Client: The target is a DUF4440 domain-containing protein from Candidatus Pelagibacterales.

Target sequence: MSILEKLNKAIMEKDGAAAGELVHDDYKMFSHLKGEYVHMGKAGMVEAVSKGMMSPAKYRILFENDEIGFDHAYVTYQDGNTEALMCCWKFKDGKIIEVETGATKIPK

Starting minibinder: GKLSKRSQEAVDEMRKLVPKLSPKKQKKFNKEIDELIEIAKEDDEKGFPKLEYLAFKIYLEVNH

This is the structural model for those sequences.
């Protein structure tokens, strides 16, 4: 399984520890919408996965190699909102070190 | 106790975002922030992940 396949599995299973093993300690999230980093590092990501904050559906990997990966899912959050979420993931030392997110709101 | 630098940064980000929400949501999230601050002052390893998670929840509320 690729790193992105393992990550999606961890998110679906609410396995924050498994997600944390895939993520670099210096992990950062860049918001396409804001054009700046969101305050969400590894610790917050692990907590969010454990709490089931994100529920992905129709997950697809568009591209992945040892340096970069692109995937898409329809993500429903605990507040009930759904986004069509495309992510660009960057890897360092075999771990996820950065994501840039692009999202389209799905009307209720 | 005293908030760690990393926990203070998460709190600072949330304080910038909360004013963009409705008055009802501001009261709700400010209460949650204050409760987590006390946890993180006593035990940063326990509190920091929760503060960072709450910061992202508030980010989503502002952008949804």
């Amino acid at each position: 399984m690729s790193i992105l396949e393992k990550l999606n599995k961890a998110i679906m299973e609410k396995d924050g520890a498994a997600a944390g093993e895939l993520v670099h300690d210096d992990y950062k999230m860049f918001s396409h919408l804001k054009g700046e980093y969101v305050h969400m590092g590894k610790a917050g990501m692990v907590e969010a996965v454990s709490k089931g904050m994100m529920s992905p559906a129709k997950y697809r990997i568009l591209f992945e190699n040892d340096e970069i990966g692109f995937d898409h899912a329809y993500v429903t959050y605990q507040d009930g909102n759904t986004e069509a979420l495309m992510c660009c993931w960057k890897f360092k030392d075999g771990k996820i070190i950065e994501v840039e997110t692009g999202a389209t709101k799905i009307p209720k | 106790g005293k908030l760690s630098k990393r926990s203070q940064e998460a709190v600072d980000e949330m304080r910038k975002l909360v004013p963009k929400l409705s008055p009802k949501k501001q009261k709700k999230f400010n209460k949650e922030i204050d409760e987590l601050i006390e946890i993180a002052k006593e035990d940063d390893e326990k509190g920091f992940p929760k503060l960072e998670y709450l910061a992202f929840k508030i980010y989503l509320e502002v952008n949804h």

Consultant: All structures here are computed, and every effect on binding is inferred from them rather than measured.

Client: The first variant puts aspartate in place of the binder's Glu13, isoleucine in place of Glu52 and phenylalanine in place of Leu60. What do those positions touch, and what happens?

Consultant: Glu13, in helix 1, rests on the target's His39. In helix 3, Glu52 hydrogen-bonds to the backbone of target Gly41 and Gly44, and Leu60 contacts Met53 and Tyr77. The variant ranks far lower, with no reliable complex predicted. Isoleucine cannot make those hydrogen bonds, though any of the mutations could contribute.

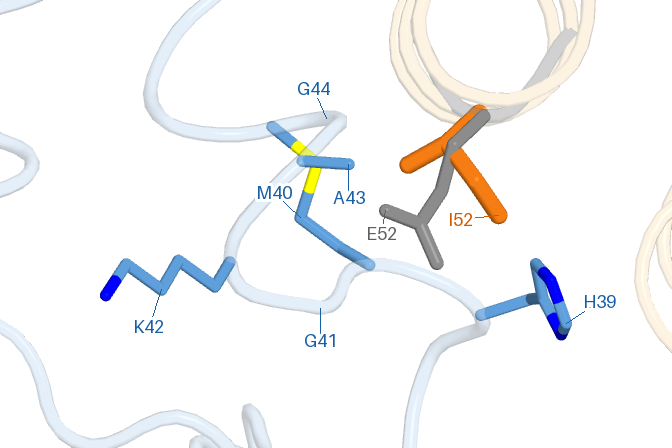
Isoleucine in place of Glu52 near target Gly41 and Gly44, with the old side chain gray, the new one orange and target residues blue. The close-ups each come from a single predicted structure, whose polar contacts are dashed; the text goes by what most predictions agree on, which may be fewer bonds.

Client: What about tyrosine in place of Glu13 and isoleucine in place of Leu60, facing those same target residues?

Consultant: Predicted affinity increases, making this the running best. Tyr13 reaches the target's Val38 as well as His39, while Ile60 keeps leucine's partners. The aromatic ring may cover more surface, but the mutations share the credit.

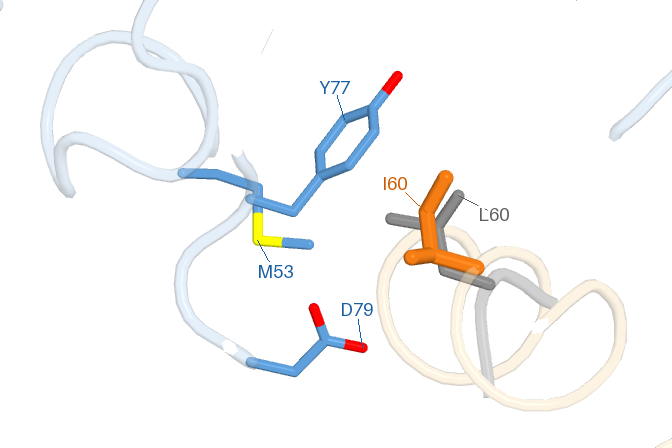
Isoleucine in place of Leu60, with target Met53 and Tyr77.

Client: Next comes threonine in place of Ala10, beside target His39, and phenylalanine in place of Tyr53, which lies against target Glu47, Ala48, Lys51 and Met53 and hydrogen-bonds to Gln78.

Consultant: The calculation favors this pair, and both carry forward. Phe53 keeps the packing without the hydrogen bond, and Thr10 only grazes His39. The hydroxyl seems dispensable, perhaps because its bond does not repay the cost of shedding water.

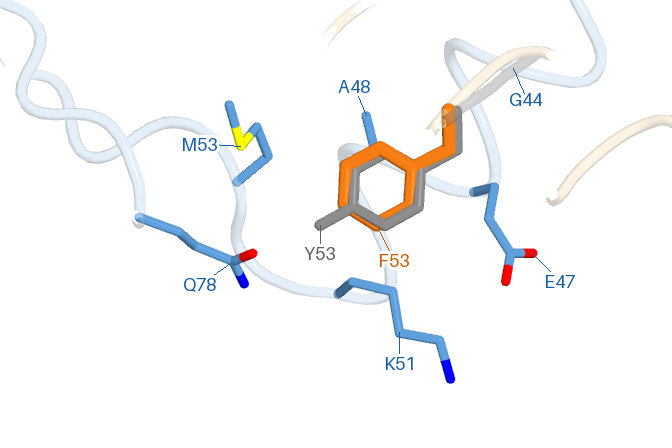
Phenylalanine in place of Tyr53, with target Glu47, Ala48, Lys51, Met53 and Gln78.

Client: Suppose we put isoleucine in place of Glu52, at the target glycines, and phenylalanine in place of Tyr59, which hydrogen-bonds to target Ser31 and touches Val38?

Consultant: The modelled interaction gets much weaker, and the binder finds no dependable position. Both mutations remove hydrogen-bonding groups. Glu52 may matter especially, since it sits at the start of a target helix, where exposed backbone NH groups suit a carboxylate.

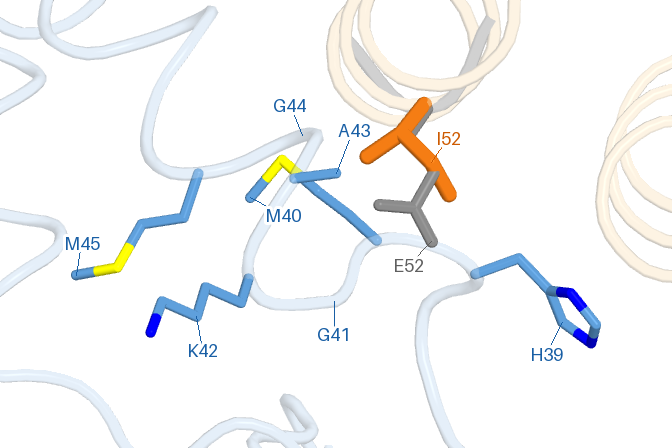
Isoleucine in place of Glu52, with the target stretch from His39 to Met45.

Client: And aspartate in place of Glu52 at that site, with proline in place of Lys57, which contacts target Met53?

Consultant: That is far inferior by the score, with no trustworthy pose. Aspartate keeps the charge but may be too short to reach the glycines. Proline could also disrupt helix 3, so the causes are entangled.

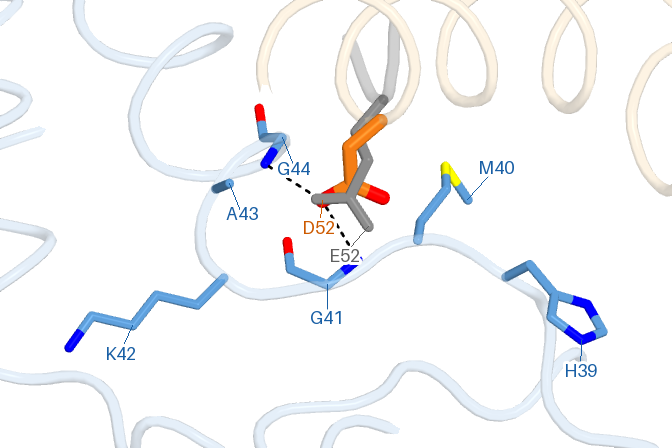
Aspartate in place of Glu52, near target Gly41 and Gly44.

Client: How about lysine in place of Glu52, again at the glycines, and tyrosine in place of Phe53, by target Ala48 and Met53?

Consultant: Predicted affinity decreases sharply, and the binder's placement is uncertain. Lysine offers a positive charge where the backbone likely wants an acceptor. The starting design docks with Tyr53, which makes lysine the stronger suspect.

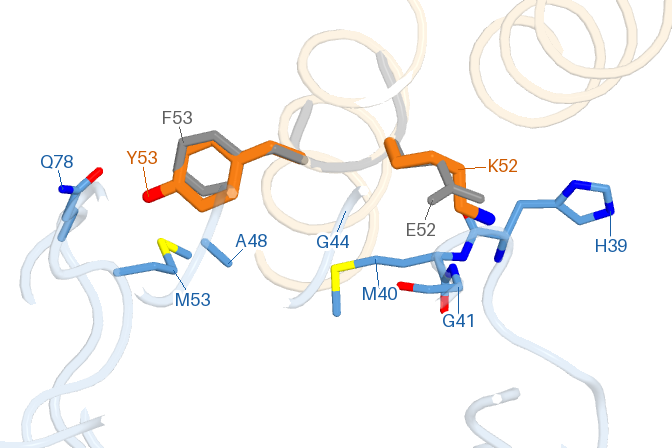
Lysine in place of Glu52 and tyrosine in place of Phe53, with target Gly41, Gly44, Ala48 and Met53.

Client: Take glutamine in place of Phe48, which rests on target Ala43, and tyrosine in place of Ile60, against target Met53 and Tyr77.

Consultant: This variant is strongly disfavored by the calculation. Tyr60 adds hydrogen bonds to the target's Asp79 and Asn81, but Gln48 hardly reaches Ala43, and binder Lys50 loses its salt bridge to target Glu47. The new bonds apparently cannot offset the losses at the helix's other end.

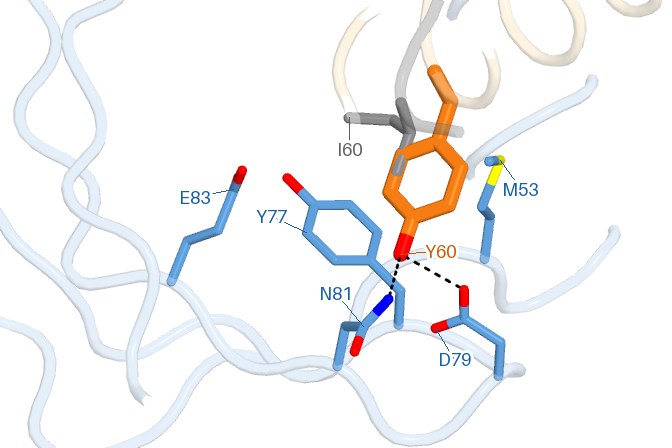
Tyrosine in place of Ile60, with target Met53, Tyr77, Asp79 and Asn81.

Client: What of isoleucine in place of Phe56, phenylalanine in place of Tyr59 and aspartate in place of His64?

Consultant: Phe56 nestles among the target's Met29, Met40, Met53 and Tyr77, Tyr59 bonds to Ser31, and His64, in the terminal loop, bonds to Glu83. The variant ranks much lower and yields no credible complex. Isoleucine may underfill the methionine patch, and aspartate could repel Glu83.

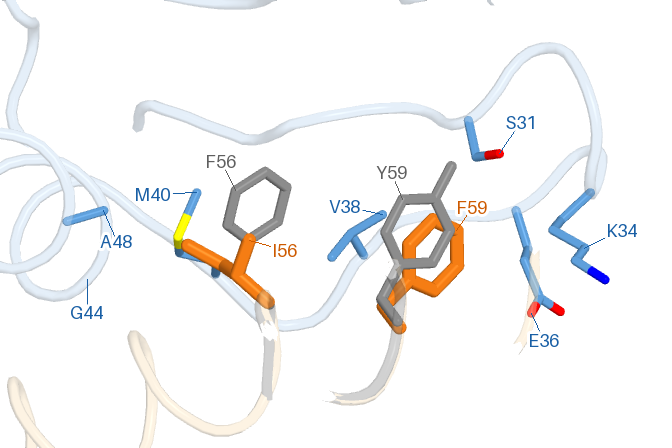
Isoleucine in place of Phe56 and phenylalanine in place of Tyr59, with target Ser31, Val38 and Met40.

Client: Now consider leucine in place of Glu9, which just brushes target His39, and leucine in place of His64, which meets target Asn81, Glu83 and Lys105.

Consultant: The modelled interaction becomes far weaker, without a convincing pose. Glu9 has little contact to lose, so I suspect position 64, where leucine cannot hydrogen-bond to its polar neighbours.

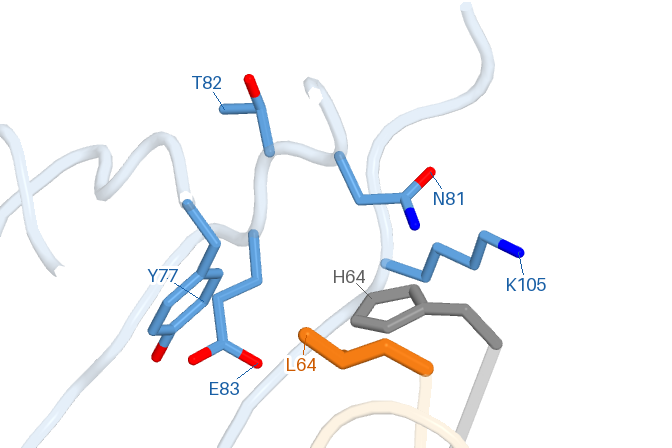
Leucine in place of His64, with target Asn81, Glu83 and Lys105.

Client: What happens with glutamine in place of Leu17, alanine in place of Glu61 and arginine in place of His64?

Consultant: Leu17 has no regular target contact, Glu61 sits close to the target's like-charged Asp79, and His64 bonds to Glu83. The result is superior by the score and becomes the running best. Arg64 forms salt bridges with Asp79 and Glu83, while Gln17 and Ala61 make no lasting contact. Removing repulsion and adding attraction plausibly suit this acidic patch, though no mutation is isolated.

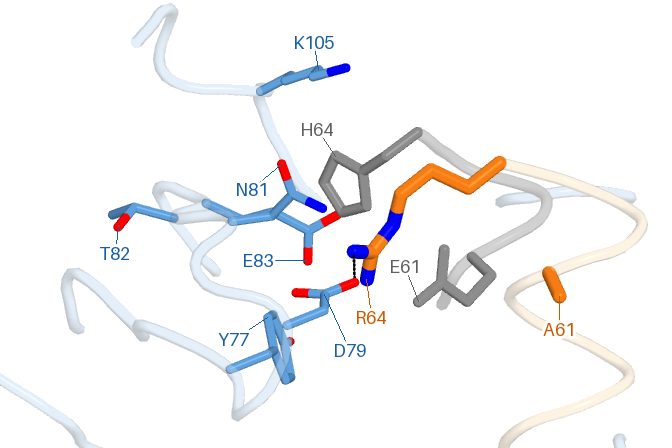
Alanine in place of Glu61 and arginine in place of His64, with target Asp79 and Glu83.

Client: Then there is arginine in place of Tyr59, now against target Ser31, Leu33, Glu36 and Val38, with methionine in place of the salt-bridging Arg64.

Consultant: Predicted affinity decreases greatly. Arg59 retains only Val38, and Met64 touches the target's Asn81, Glu83 and Lys105 without pairing charges. Losing both the ring's broad contact and the salt bridges probably explains it.

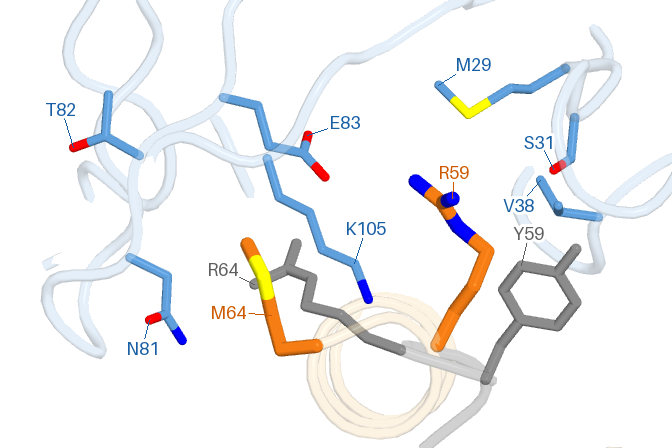
Arginine in place of Tyr59 and methionine in place of Arg64, with target Ser31, Val38 and Glu83.

Client: What if we restore glutamate in place of Tyr13, on target His39, and tyrosine in place of Phe53, by target Ala48 and Met53?

Consultant: The calculation heavily disfavors that. Both positions keep their partners, although binder Tyr59 and Asn63 lose touch with target Leu33. The contacts hardly explain so large a drop, but it agrees with the earlier gains that included Tyr13 and Phe53.

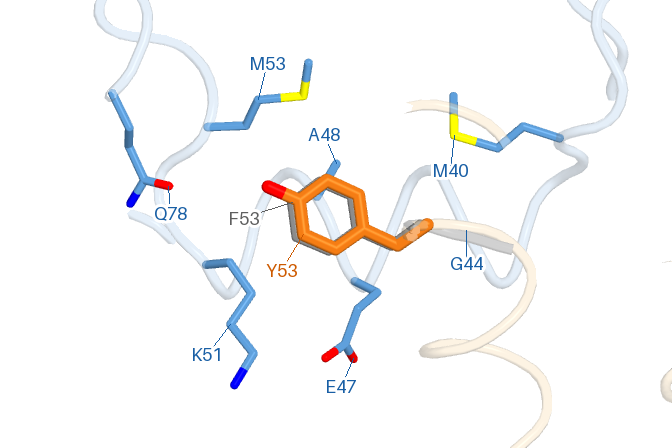
Tyrosine in place of Phe53, with target Ala48, Met53 and Gln78.

Client: How does histidine in place of Lys50, the partner of target Glu47, fare with leucine in place of Glu52, at the target glycines?

Consultant: It ranks far below the running best, and no pose can be trusted. A mostly neutral histidine would likely give up the salt bridge, and leucine cannot accept the backbone hydrogen bonds.

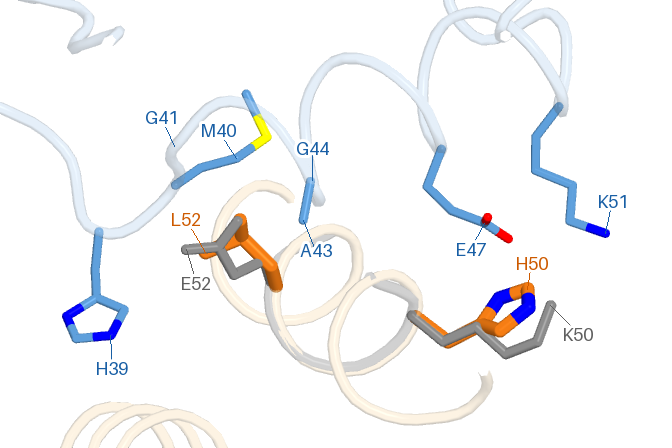
Histidine in place of Lys50 and leucine in place of Glu52, with target Gly41, Gly44 and Glu47.

Client: Another variant has glutamate in place of Tyr13, leucine in place of Val62 and asparagine in place of Arg64.

Consultant: Tyr13 lies on the target's His39, Val62 has no consistent partner, and Arg64 pairs with Asp79 and Glu83. The modelled interaction gets weaker. Glu13 still meets His39, Leu62 skims Lys34, and Asn64 touches Asn81 and makes a backbone hydrogen bond with Lys105. That probably falls short of replacing the salt bridges and the ring.

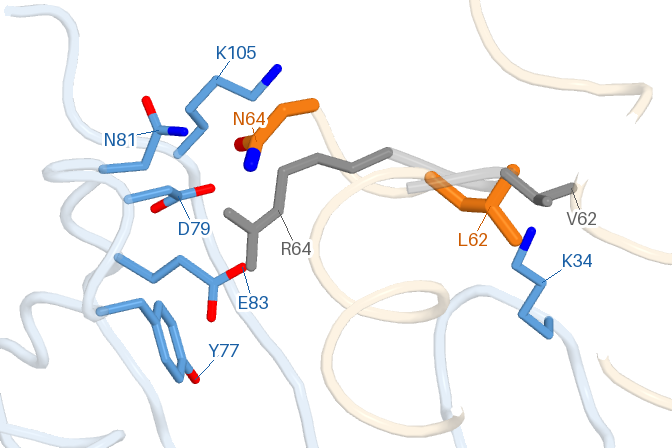
Leucine in place of Val62 and asparagine in place of Arg64, with target Lys34, Asn81 and Lys105.

Client: And arginine in place of Tyr13, on target His39, plus isoleucine in place of Phe48, on target Ala43?

Consultant: By the score it is greatly inferior. Arg13 hydrogen-bonds to His39, but binder Thr10 loses its own bond to that residue, and Ile48 scarcely meets Ala43. Both sites may prefer a broad aromatic face.

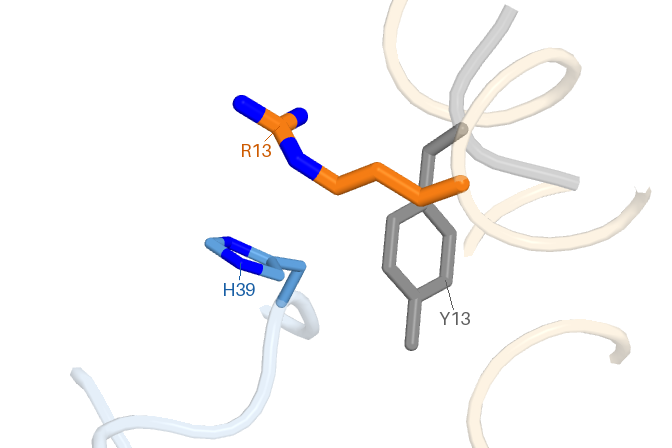
Arginine in place of Tyr13, with target His39.

Client: What about tyrosine in place of Pro49, which also contacts target Ala43, and asparagine in place of Arg64, at the target's acidic patch?

Consultant: There is a large decrease in predicted affinity. Tyr49 adds contact with target Val46, but Asn64 only brushes Lys105, and binder Tyr59 slips off target Ser31 and Leu33. The lost salt bridges are a likely cause, though tyrosine may also shift the helix.

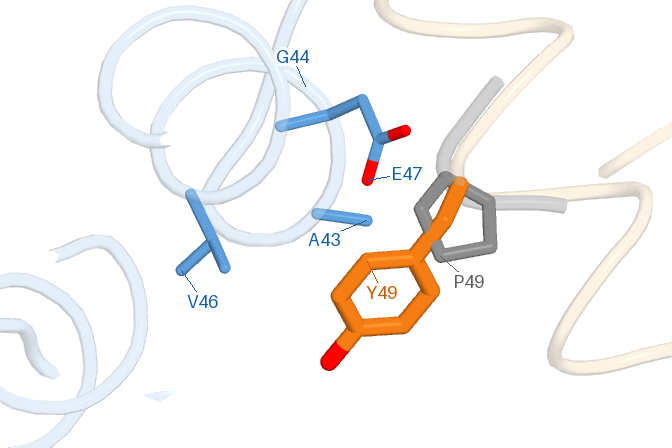
Tyrosine in place of Pro49, with target Ala43 and Val46.

Client: Consider glycine in place of Glu52, tyrosine in place of Phe56 and glutamine in place of Tyr59.

Consultant: These face the target's glycines, its methionine patch and the surface around Ser31 and Val38, respectively. The variant ranks much lower, with no settled binding mode. Glycine removes the carboxylate, tyrosine brings a hydroxyl into greasy surroundings, and glutamine gives up a ring. Any of these could be responsible.

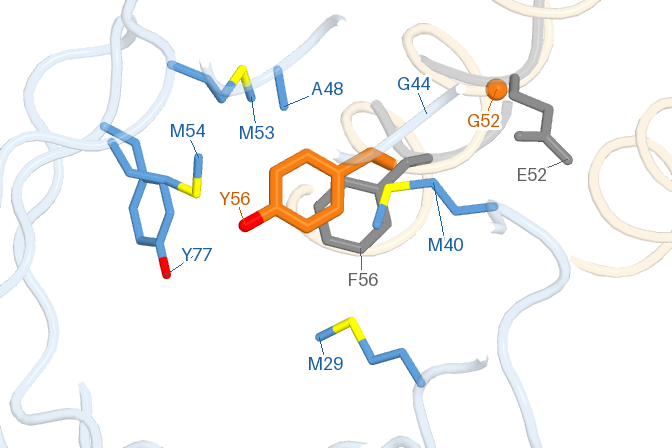
Glycine in place of Glu52 and tyrosine in place of Phe56, with target Met29, Met40, Gly44 and Met53.

Client: How about histidine in place of Phe53, against target Glu47, Ala48, Lys51 and Met53, and isoleucine in place of Ala55, in faint contact with target His39?

Consultant: The modelled interaction gets far weaker, and the predicted arrangement is unreliable. Histidine may be too polar for that site, and isoleucine may crowd His39.

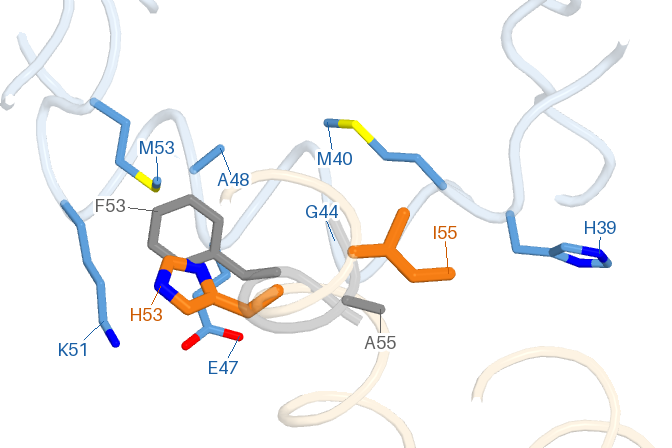
Histidine in place of Phe53 and isoleucine in place of Ala55, with target His39, Ala48 and Met53.

Client: Which design comes out best overall?

Consultant: The one carrying Thr10, Tyr13, Gln17, Phe53, Ile60, Ala61 and Arg64. It ranks far above the start, and its interface is predicted with confidence.

Final sequence: GKLSKRSQETVDYMRKQVPKLSPKKQKKFNKEIDELIEIAKEDDEKGFPKLEFLAFKIYIAVNR

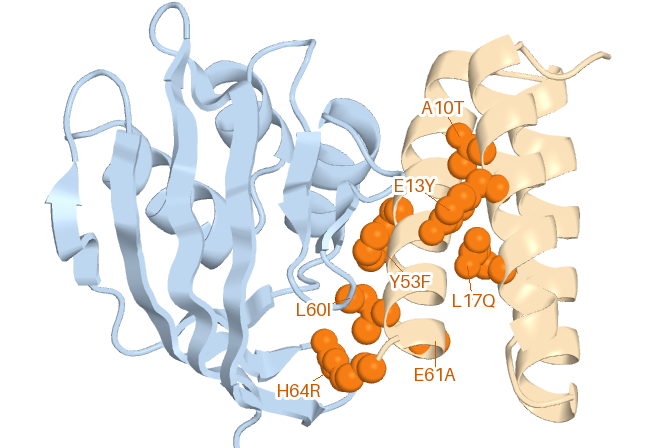
The final complex, with the target pale blue, the binder pale orange and side chains that differ from the start as orange spheres.

Client: So what does this target want from a binder?

Consultant: The predictions favor an interface carried by helix 3, with glutamate at binder position 52 bonding to the backbone of target Gly41 and Gly44. Every variant replacing it lacks a reliable pose, although each has other mutations too.

They also favor aromatic rings: binder Phe53 against target Ala48 and Met53, Phe56 in the methionine patch, Tyr59 across Ser31, Leu33 and Val38, Phe48 on Ala43, and Tyr13 on His39. Positive charges suit the target's acids, with binder Lys50 at Glu47 and Arg64 at Asp79 and Glu83, beside a neutral position 61.

The calculations argue against replacing Glu52, trading those rings for smaller or more polar side chains, and giving up the positive charge at 64. Added hydrogen bonds do not rescue the variants that sacrifice these contacts.